Q: The target is the YceI-like domain-containing protein from Marinilabilia.

Target sequence: MTRFALQTLLIIALTIISTTATKAQTLNLTGNKNSVVVTGTSSLHDWEMVLSDFRATAEVTQNDDGSFTLTKAGLTGDANKLSSDNSMMDKKAHEALEAKKAPALTFRQSAPLNIQAGNDKKVQIKGNLTIAGETRPVSLPINLSYQESGNITVKGTATIQMSDYEMDPPTAMFGTIKTGDEVKVNINLELK

Starting minibinder: MSEKDELAKNLAQFMETLARQGRMPPGARAAYDKLDRAFREGKLTIEQFAEAHREFAEVVESR

Backbone model:
Amino acid sequence: MTRFALQTLLIIALTIISTTATKAQTLNLTGNKNSVVVTGTSSLHDWEMVLSDFRATAEVTQNDDGSFTLTKAGLTGDANKLSSDNSMMDKKAHEALEAKKAPALTFRQSAPLNIQAGNDKKVQIKGNLTIAGETRPVSLPINLSYQESGNITVKGTATIQMSDYEMDPPTAMFGTIKTGDEVKVNINLELK
Amino acid sequence: MSEKDELAKNLAQFMETLARQGRMPPGARAAYDKLDRAFREGKLTIEQFAEAHREFAEVVESR
Repeated sequence: MTRFALQTLLIIALTIISTTATKAQTLNLTGNKNSVVVTGTSSLHDWEMVLSDFRATAEVTQNDDGSFTLTKAGLTGDANKLSSDNSMMDKKAHEALEAKKAPALTFRQSAPLNIQAGNDKKVQIKGNLTIAGETRPVSLPINLSYQESGNITVKGTATIQMSDYEMDPPTAMFGTIKTGDEVKVNINLELK
Repeated sequence: MSEKDELAKNLAQFMETLARQGRMPPGARAAYDKLDRAFREGKLTIEQFAEAHREFAEVVESR
């Protein structure tokens, strides 16, 4: 009797402890609507530059309560791939970004992020942002949506001061045109 | 007219052309005034002023 009760408890305990080992799923950019757009000001006019050929990845774990944990989120781009409709602006931007010796533009998530299922979840993602060879910890506001297809949509605007990364904002016309120190990085990403 | 005066006139004419075409950037007048003052005060060489004019033309030529 005691052995049958012990075996029954062991089987029930194994069944109860037999939680699925939840594997992190690696997600990558998907679709053709991914964008990273940098906007800013100057004493002449507002400006816009677009980053091309960037990569983004993340790991997502489904939790038992139906929430998700986002880890290892990252974005990698090349400062030489930041461009506008103006080649003079491009040259000055690449020089300011130290694109020859430190071309990597990277974000790397530094703390796990727990997310409820659904659309338009406003969260802060913590990570390390590298620009012009300088790395700084950041907490960035983003909108996350988990879609039924398994896709994650990320939208956000990061506000960055060039001087925080040891950059001098570009000038033109011997200093009569000056770029504002504040830039905004607007992202729209879909990962699957 | 001196070479300095001709270069200053050329930029002023370019500014007027932009204004007539509705292509004047919001901050262009302030940038022009600073550049013109520095040139008249002898703080820029003729070559530096010509380069500034070229840079200005390039930054207003957005597509």

A: All structures and outcomes here are computed, with each substitution's effect inferred from a predicted interface rather than measured.

Q: The first design is H53R+V59L, in the binder's third helix. What happens?

A: His53 has no steady target contact, while Val59 rests against the target's Leu44. The pair is predicted to bind far better and becomes the template. Leu59 meets the target's Met88 and makes a backbone hydrogen bond to its Asn86, and binder Pro25 picks up target His45. Arg53 makes no steady contact, so leucine's longer reach is the likelier cause, though neither substitution is tested alone.

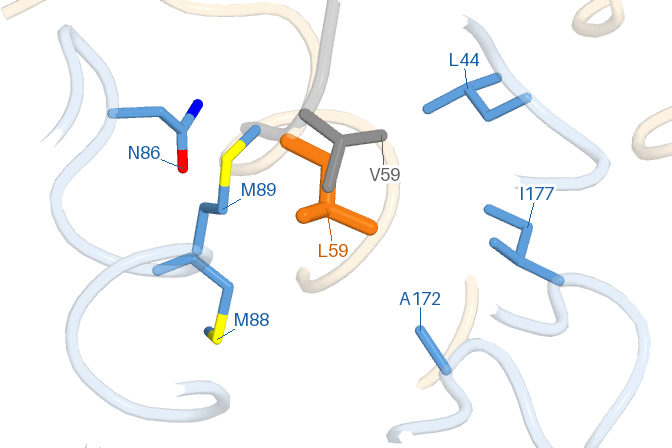
V59L near target Leu44, Asn86 and Met88, with the old side chain gray, the new one orange and target residues blue. Here and below, any dashes link polar atoms that lie close in one sampled model; the discussion ignores those that don't recur across predictions.

Q: Binder Phe56, also in helix 3, lies against target Met173. What does F56I do?

A: The modelled interaction gets much weaker. Ile56 still reaches Met173, and binder Ala31 settles against target Thr176, but a branched side chain probably covers the methionine less well than a broad ring.

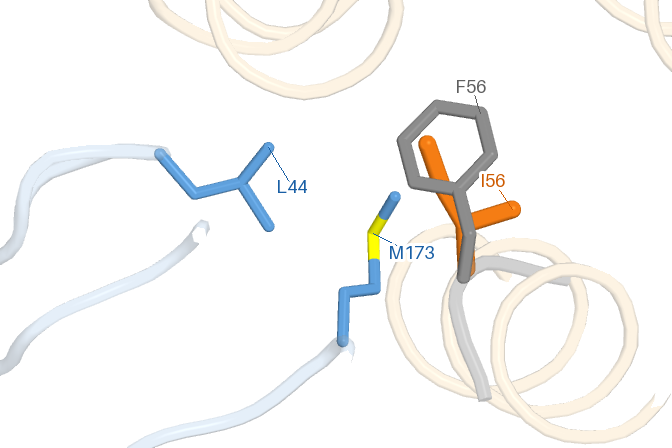
F56I with target Leu44 and Met173.

Q: And F56V, at the same Met173 contact?

A: It is a far poorer predicted binder, with no reliable placement on the target. Valine presumably fills too little of the ring's space.

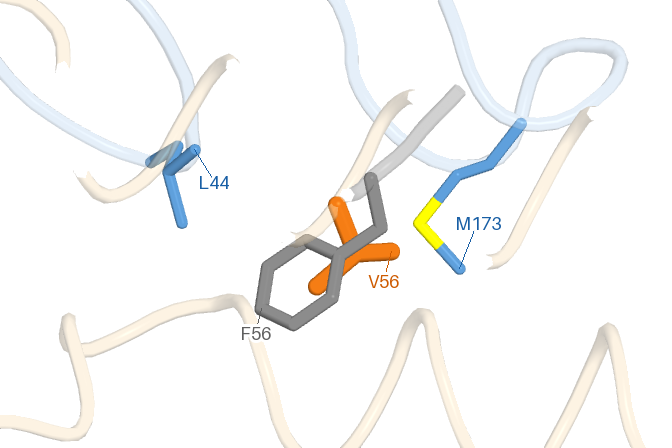
F56V with target Leu44 and Met173.

Q: What about E55K+L59N?

A: Binder Glu55 forms a salt bridge with target Lys92 and a hydrogen bond to the Met173 backbone, while Leu59 engages Met88 and Asn86. The predicted loss is large, and the binding mode becomes uncertain. Lysine could repel Lys92, and asparagine is a polar partner for Met88; either might be responsible.

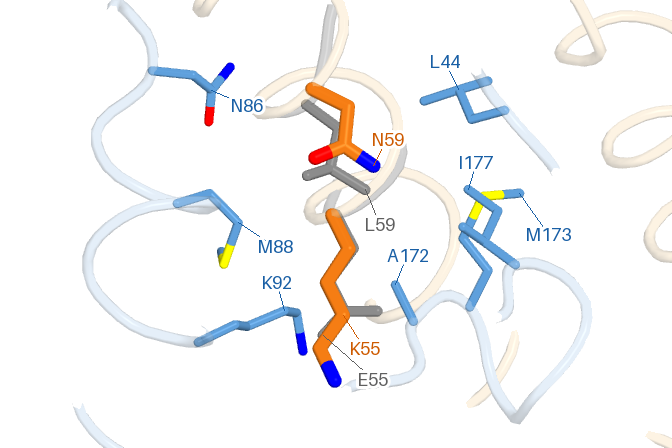
E55K+L59N laid onto the template's pose, near target Met88, Lys92 and Met173.

Q: In helix 2, binder Ala28 only grazes target Leu44. How does A28I fare?

A: It is predicted to bind much worse. Ile28 makes fuller contact with Leu44, but binder Pro25 loses both Leu44 and His45. The added bulk may push the neighboring binder loop away.

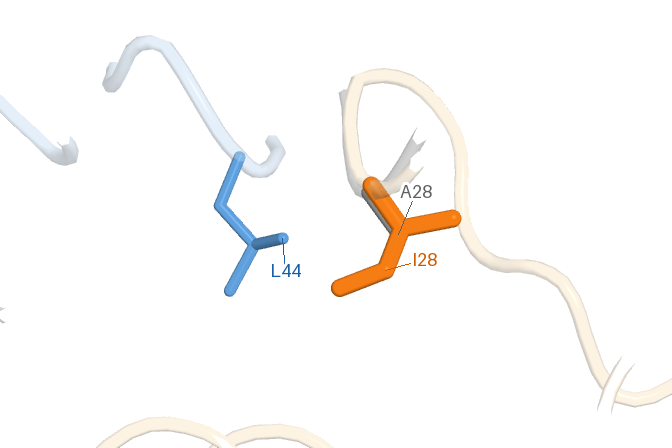
A28I beside target Leu44.

Q: Next is L35D+Q48R. Binder Leu35, in helix 2, touches target Met173, and Gln48, in helix 3, touches target Phe174.

A: The modelled interaction weakens sharply, leaving no dependable pose. A charged aspartate beside the hydrophobic Met173 is a plausible cause, but the arginine may contribute.

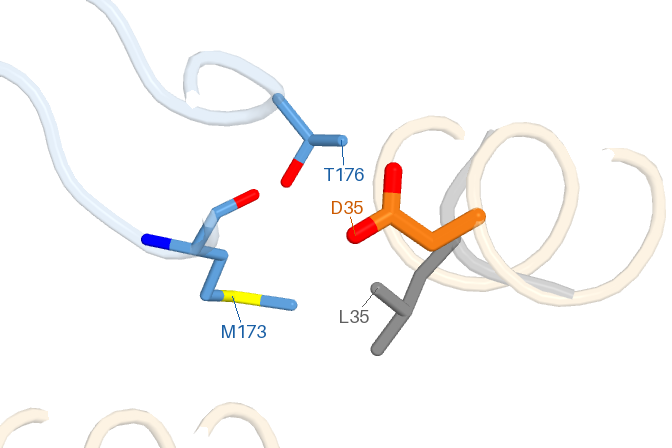
L35D laid onto the template's pose, near target Met173 and Thr176.

Q: Binder Ala31, in helix 2, lightly brushes the target's Met173, Thr176 and Ile177. What comes of A31M?

A: A large predicted loss, with no clear docking position. The gap here may be too narrow for methionine.

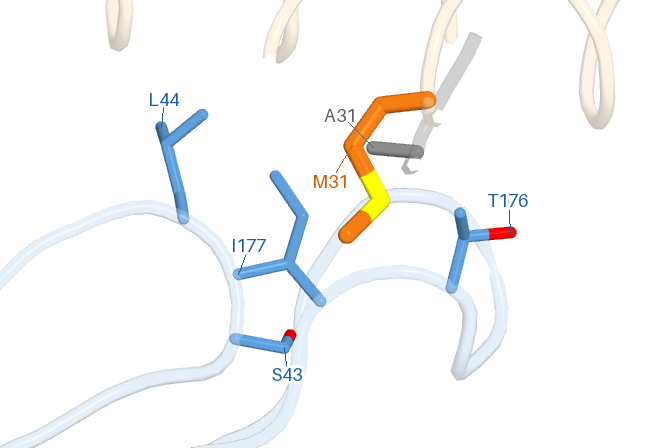
A31M among target Ser43, Leu44, Thr176 and Ile177.

Q: What about A52E, where the helix 3 alanine sits against target Met173 and Phe174?

A: This is a much poorer predicted binder. Glu52 hydrogen bonds to the backbone of both residues, and contacts form further along the helix with target Asn86, Met88 and Met89. However, binder Gln48 and Glu51 lose Phe174, and Pro25 loses His45. The larger side chain seems to shift the binder, at a cost the new bonds do not repay.

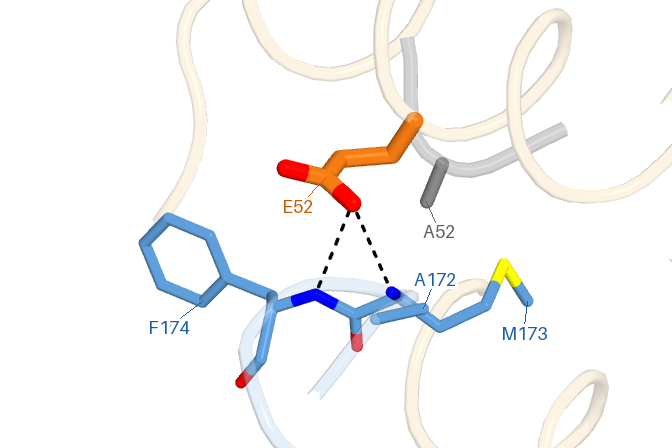
A52E with target Ala172, Met173 and Phe174.

Q: Its neighbor Glu51 leans on target Phe174. What does E51K change?

A: Predicted binding stays about the same, and the template is kept. Lys51 also leans on Phe174, suggesting that the side chain's carbon stem matters more than its charge.

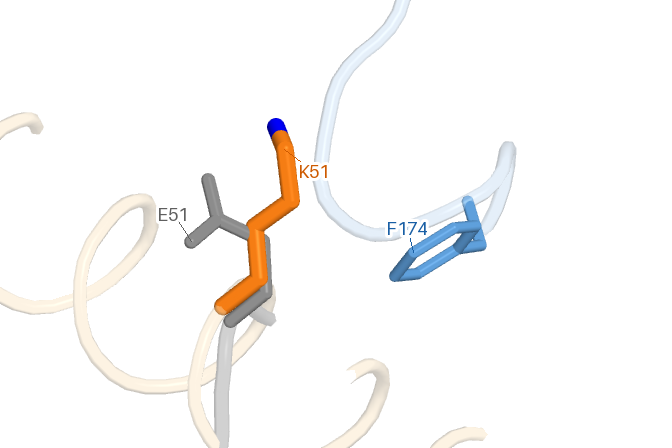
E51K beside target Phe174.

Q: Binder Gly27, in helix 2, shares a backbone-to-backbone hydrogen bond with target Leu44. How does G27L do?

A: It is predicted to bind far worse. Leu27 touches target Leu44 and His45, but the hydrogen bond disappears. Having no side chain probably lets glycine bring the backbones together.

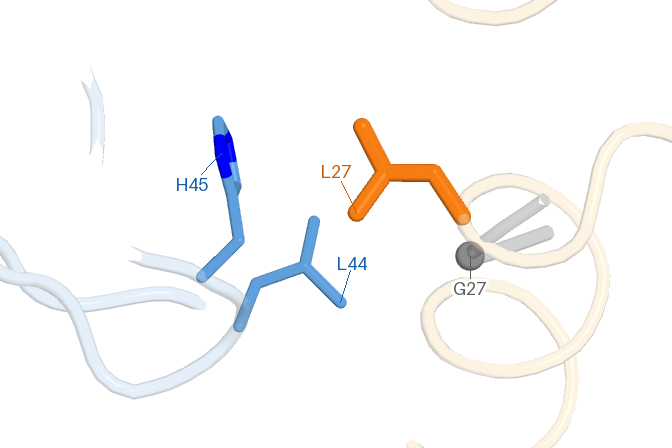
G27L near target Leu44 and His45, with the old binder laid onto the new pose.

Q: Q48I+E55Y replaces the binder's Gln48, next to target Phe174, and Glu55, which bonds to target Lys92 and Met173. What follows?

A: The modelled interaction gets far weaker, and the binder finds no convincing position. Tyrosine cannot keep the salt bridge, which may explain it, although the isoleucine's share is unknown.

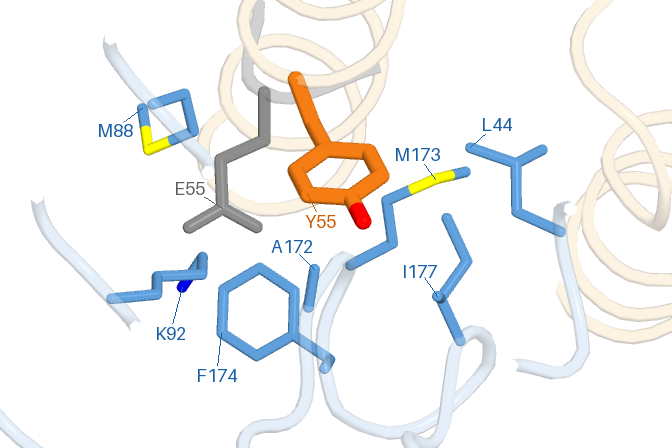
E55Y laid onto the template's pose, near target Lys92, Met173 and Phe174.

Q: Binder Leu11, in helix 1, has no steady target contact. What about L11F?

A: It brings a predicted gain and becomes the template, keeping H53R+V59L. Phe11 reaches target Met173, and binder Ala31 and Leu35 both gain contact with target Thr176. The ring likely extends the hydrophobic pocket around the methionine.

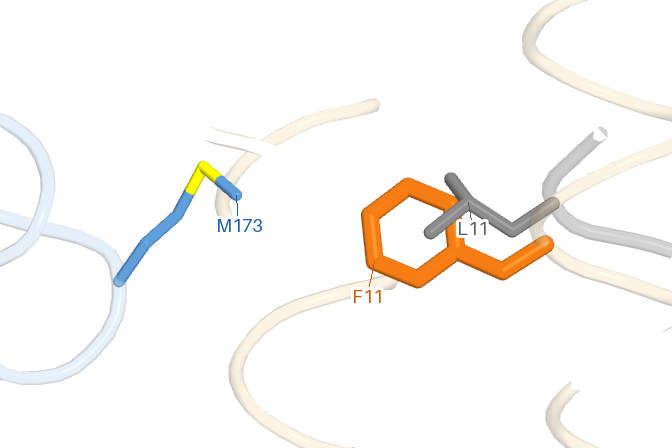
L11F with target Met173.

Q: Then F11I+A31M, with binder Phe11 on target Met173 and Ala31 now against target Thr176 and Ile177?

A: The design is predicted to bind much worse and has no trustworthy pose. A31M alone did the same on the previous template, so this says little about isoleucine at 11.

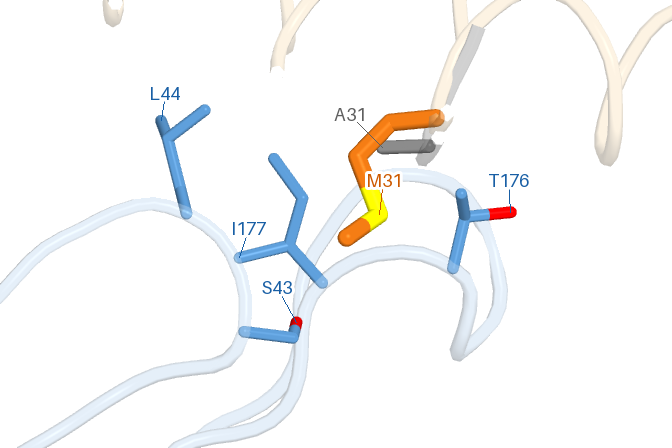
A31M with target Ser43, Leu44, Thr176 and Ile177.

Q: How does A52I fare, replacing the binder alanine that touches target Met173 and Phe174?

A: The predicted loss is large, with the binder's placement unresolved. Since both a charged and a hydrophobic replacement do poorly, limited room is the likely explanation.

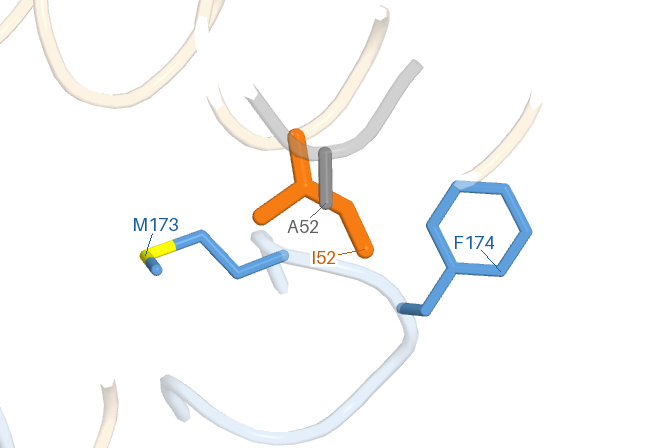
A52I beside target Met173 and Phe174.

Q: In P25V+F56A, the binder's loop residue Pro25 starts against target Leu44, and Phe56 against target Met173. What is the result?

A: A far poorer predicted binder. Val25 and Ala56 keep those partners, but binder Gly27 loses its hydrogen bond to Leu44. Losing proline may loosen the loop, while losing the ring was already costly in other designs; their shares cannot be separated.

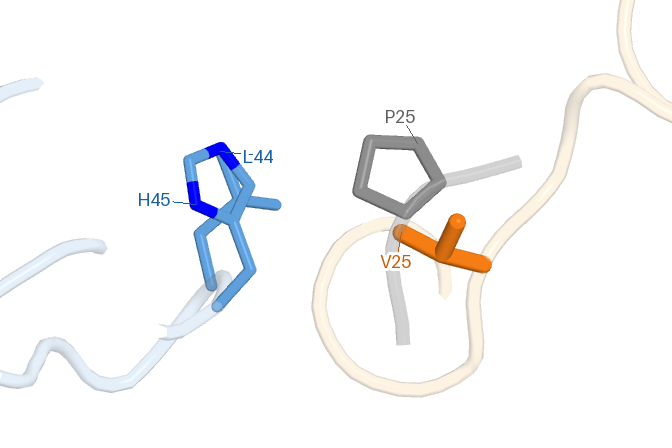
P25V near target Leu44 and His45.

Q: And A28E, at the binder alanine that skims target Leu44?

A: The modelled interaction becomes much weaker, with no well-defined pose. As with isoleucine, crowding is plausible, and a charge beside leucine may add to the cost.

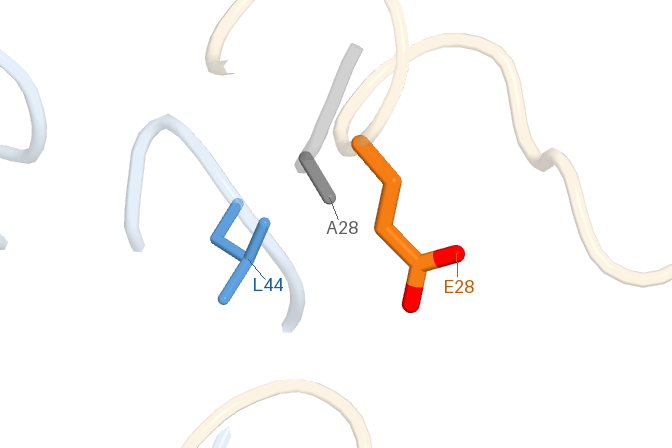
A28E beside target Leu44.

Q: Which design is best overall?

A: L11F+H53R+V59L, which is predicted to bind far better than the starting design and has a confidently modelled interface.

Final sequence: MSEKDELAKNFAQFMETLARQGRMPPGARAAYDKLDRAFREGKLTIEQFAEARREFAELVESR

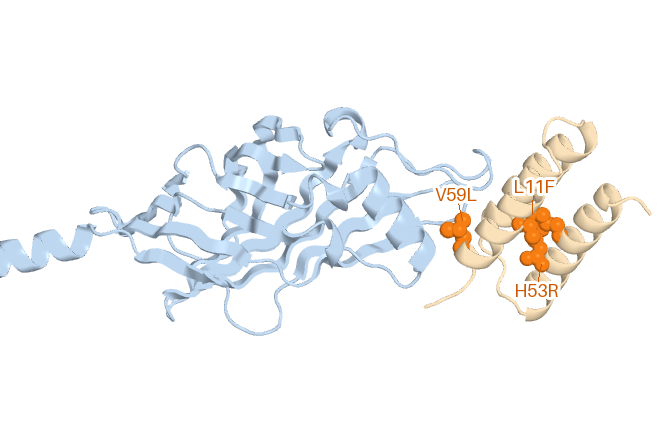
The final complex, with the target pale blue, the binder pale orange and side chains that differ from the start as orange spheres.

Q: What does this target want from a binder?

A: The predictions favor a hydrophobic pocket around target Met173, lined by binder Phe11, Leu35, Ala52 and Phe56, with aromatic rings preferred at 11 and 56. Binder Gln48 and Glu51 flank target Phe174, and 51 accepts lysine too.

They also favor small residues at close approaches: glycine at binder position 27 for the backbone bond to target Leu44, and alanine at 28, 31 and 52. Binder Pro25 and Leu59 cover Leu44, with Leu59 also reaching target Met88. Glu55 supplies a negative charge for target Lys92, though its evidence, like that for positions 25, 35, 48 and 59, comes from paired substitutions. At the binder's end, Glu58, Glu61 and Arg63 add polar contacts with the target's Ser84 to Asp90 stretch, but these go untested.

The changes to avoid are enlarging the small residues, shrinking Phe56 and, more tentatively, putting charge into the Met173 pocket or removing the acid at 55. A new contact can accompany weaker predicted binding when it displaces existing ones.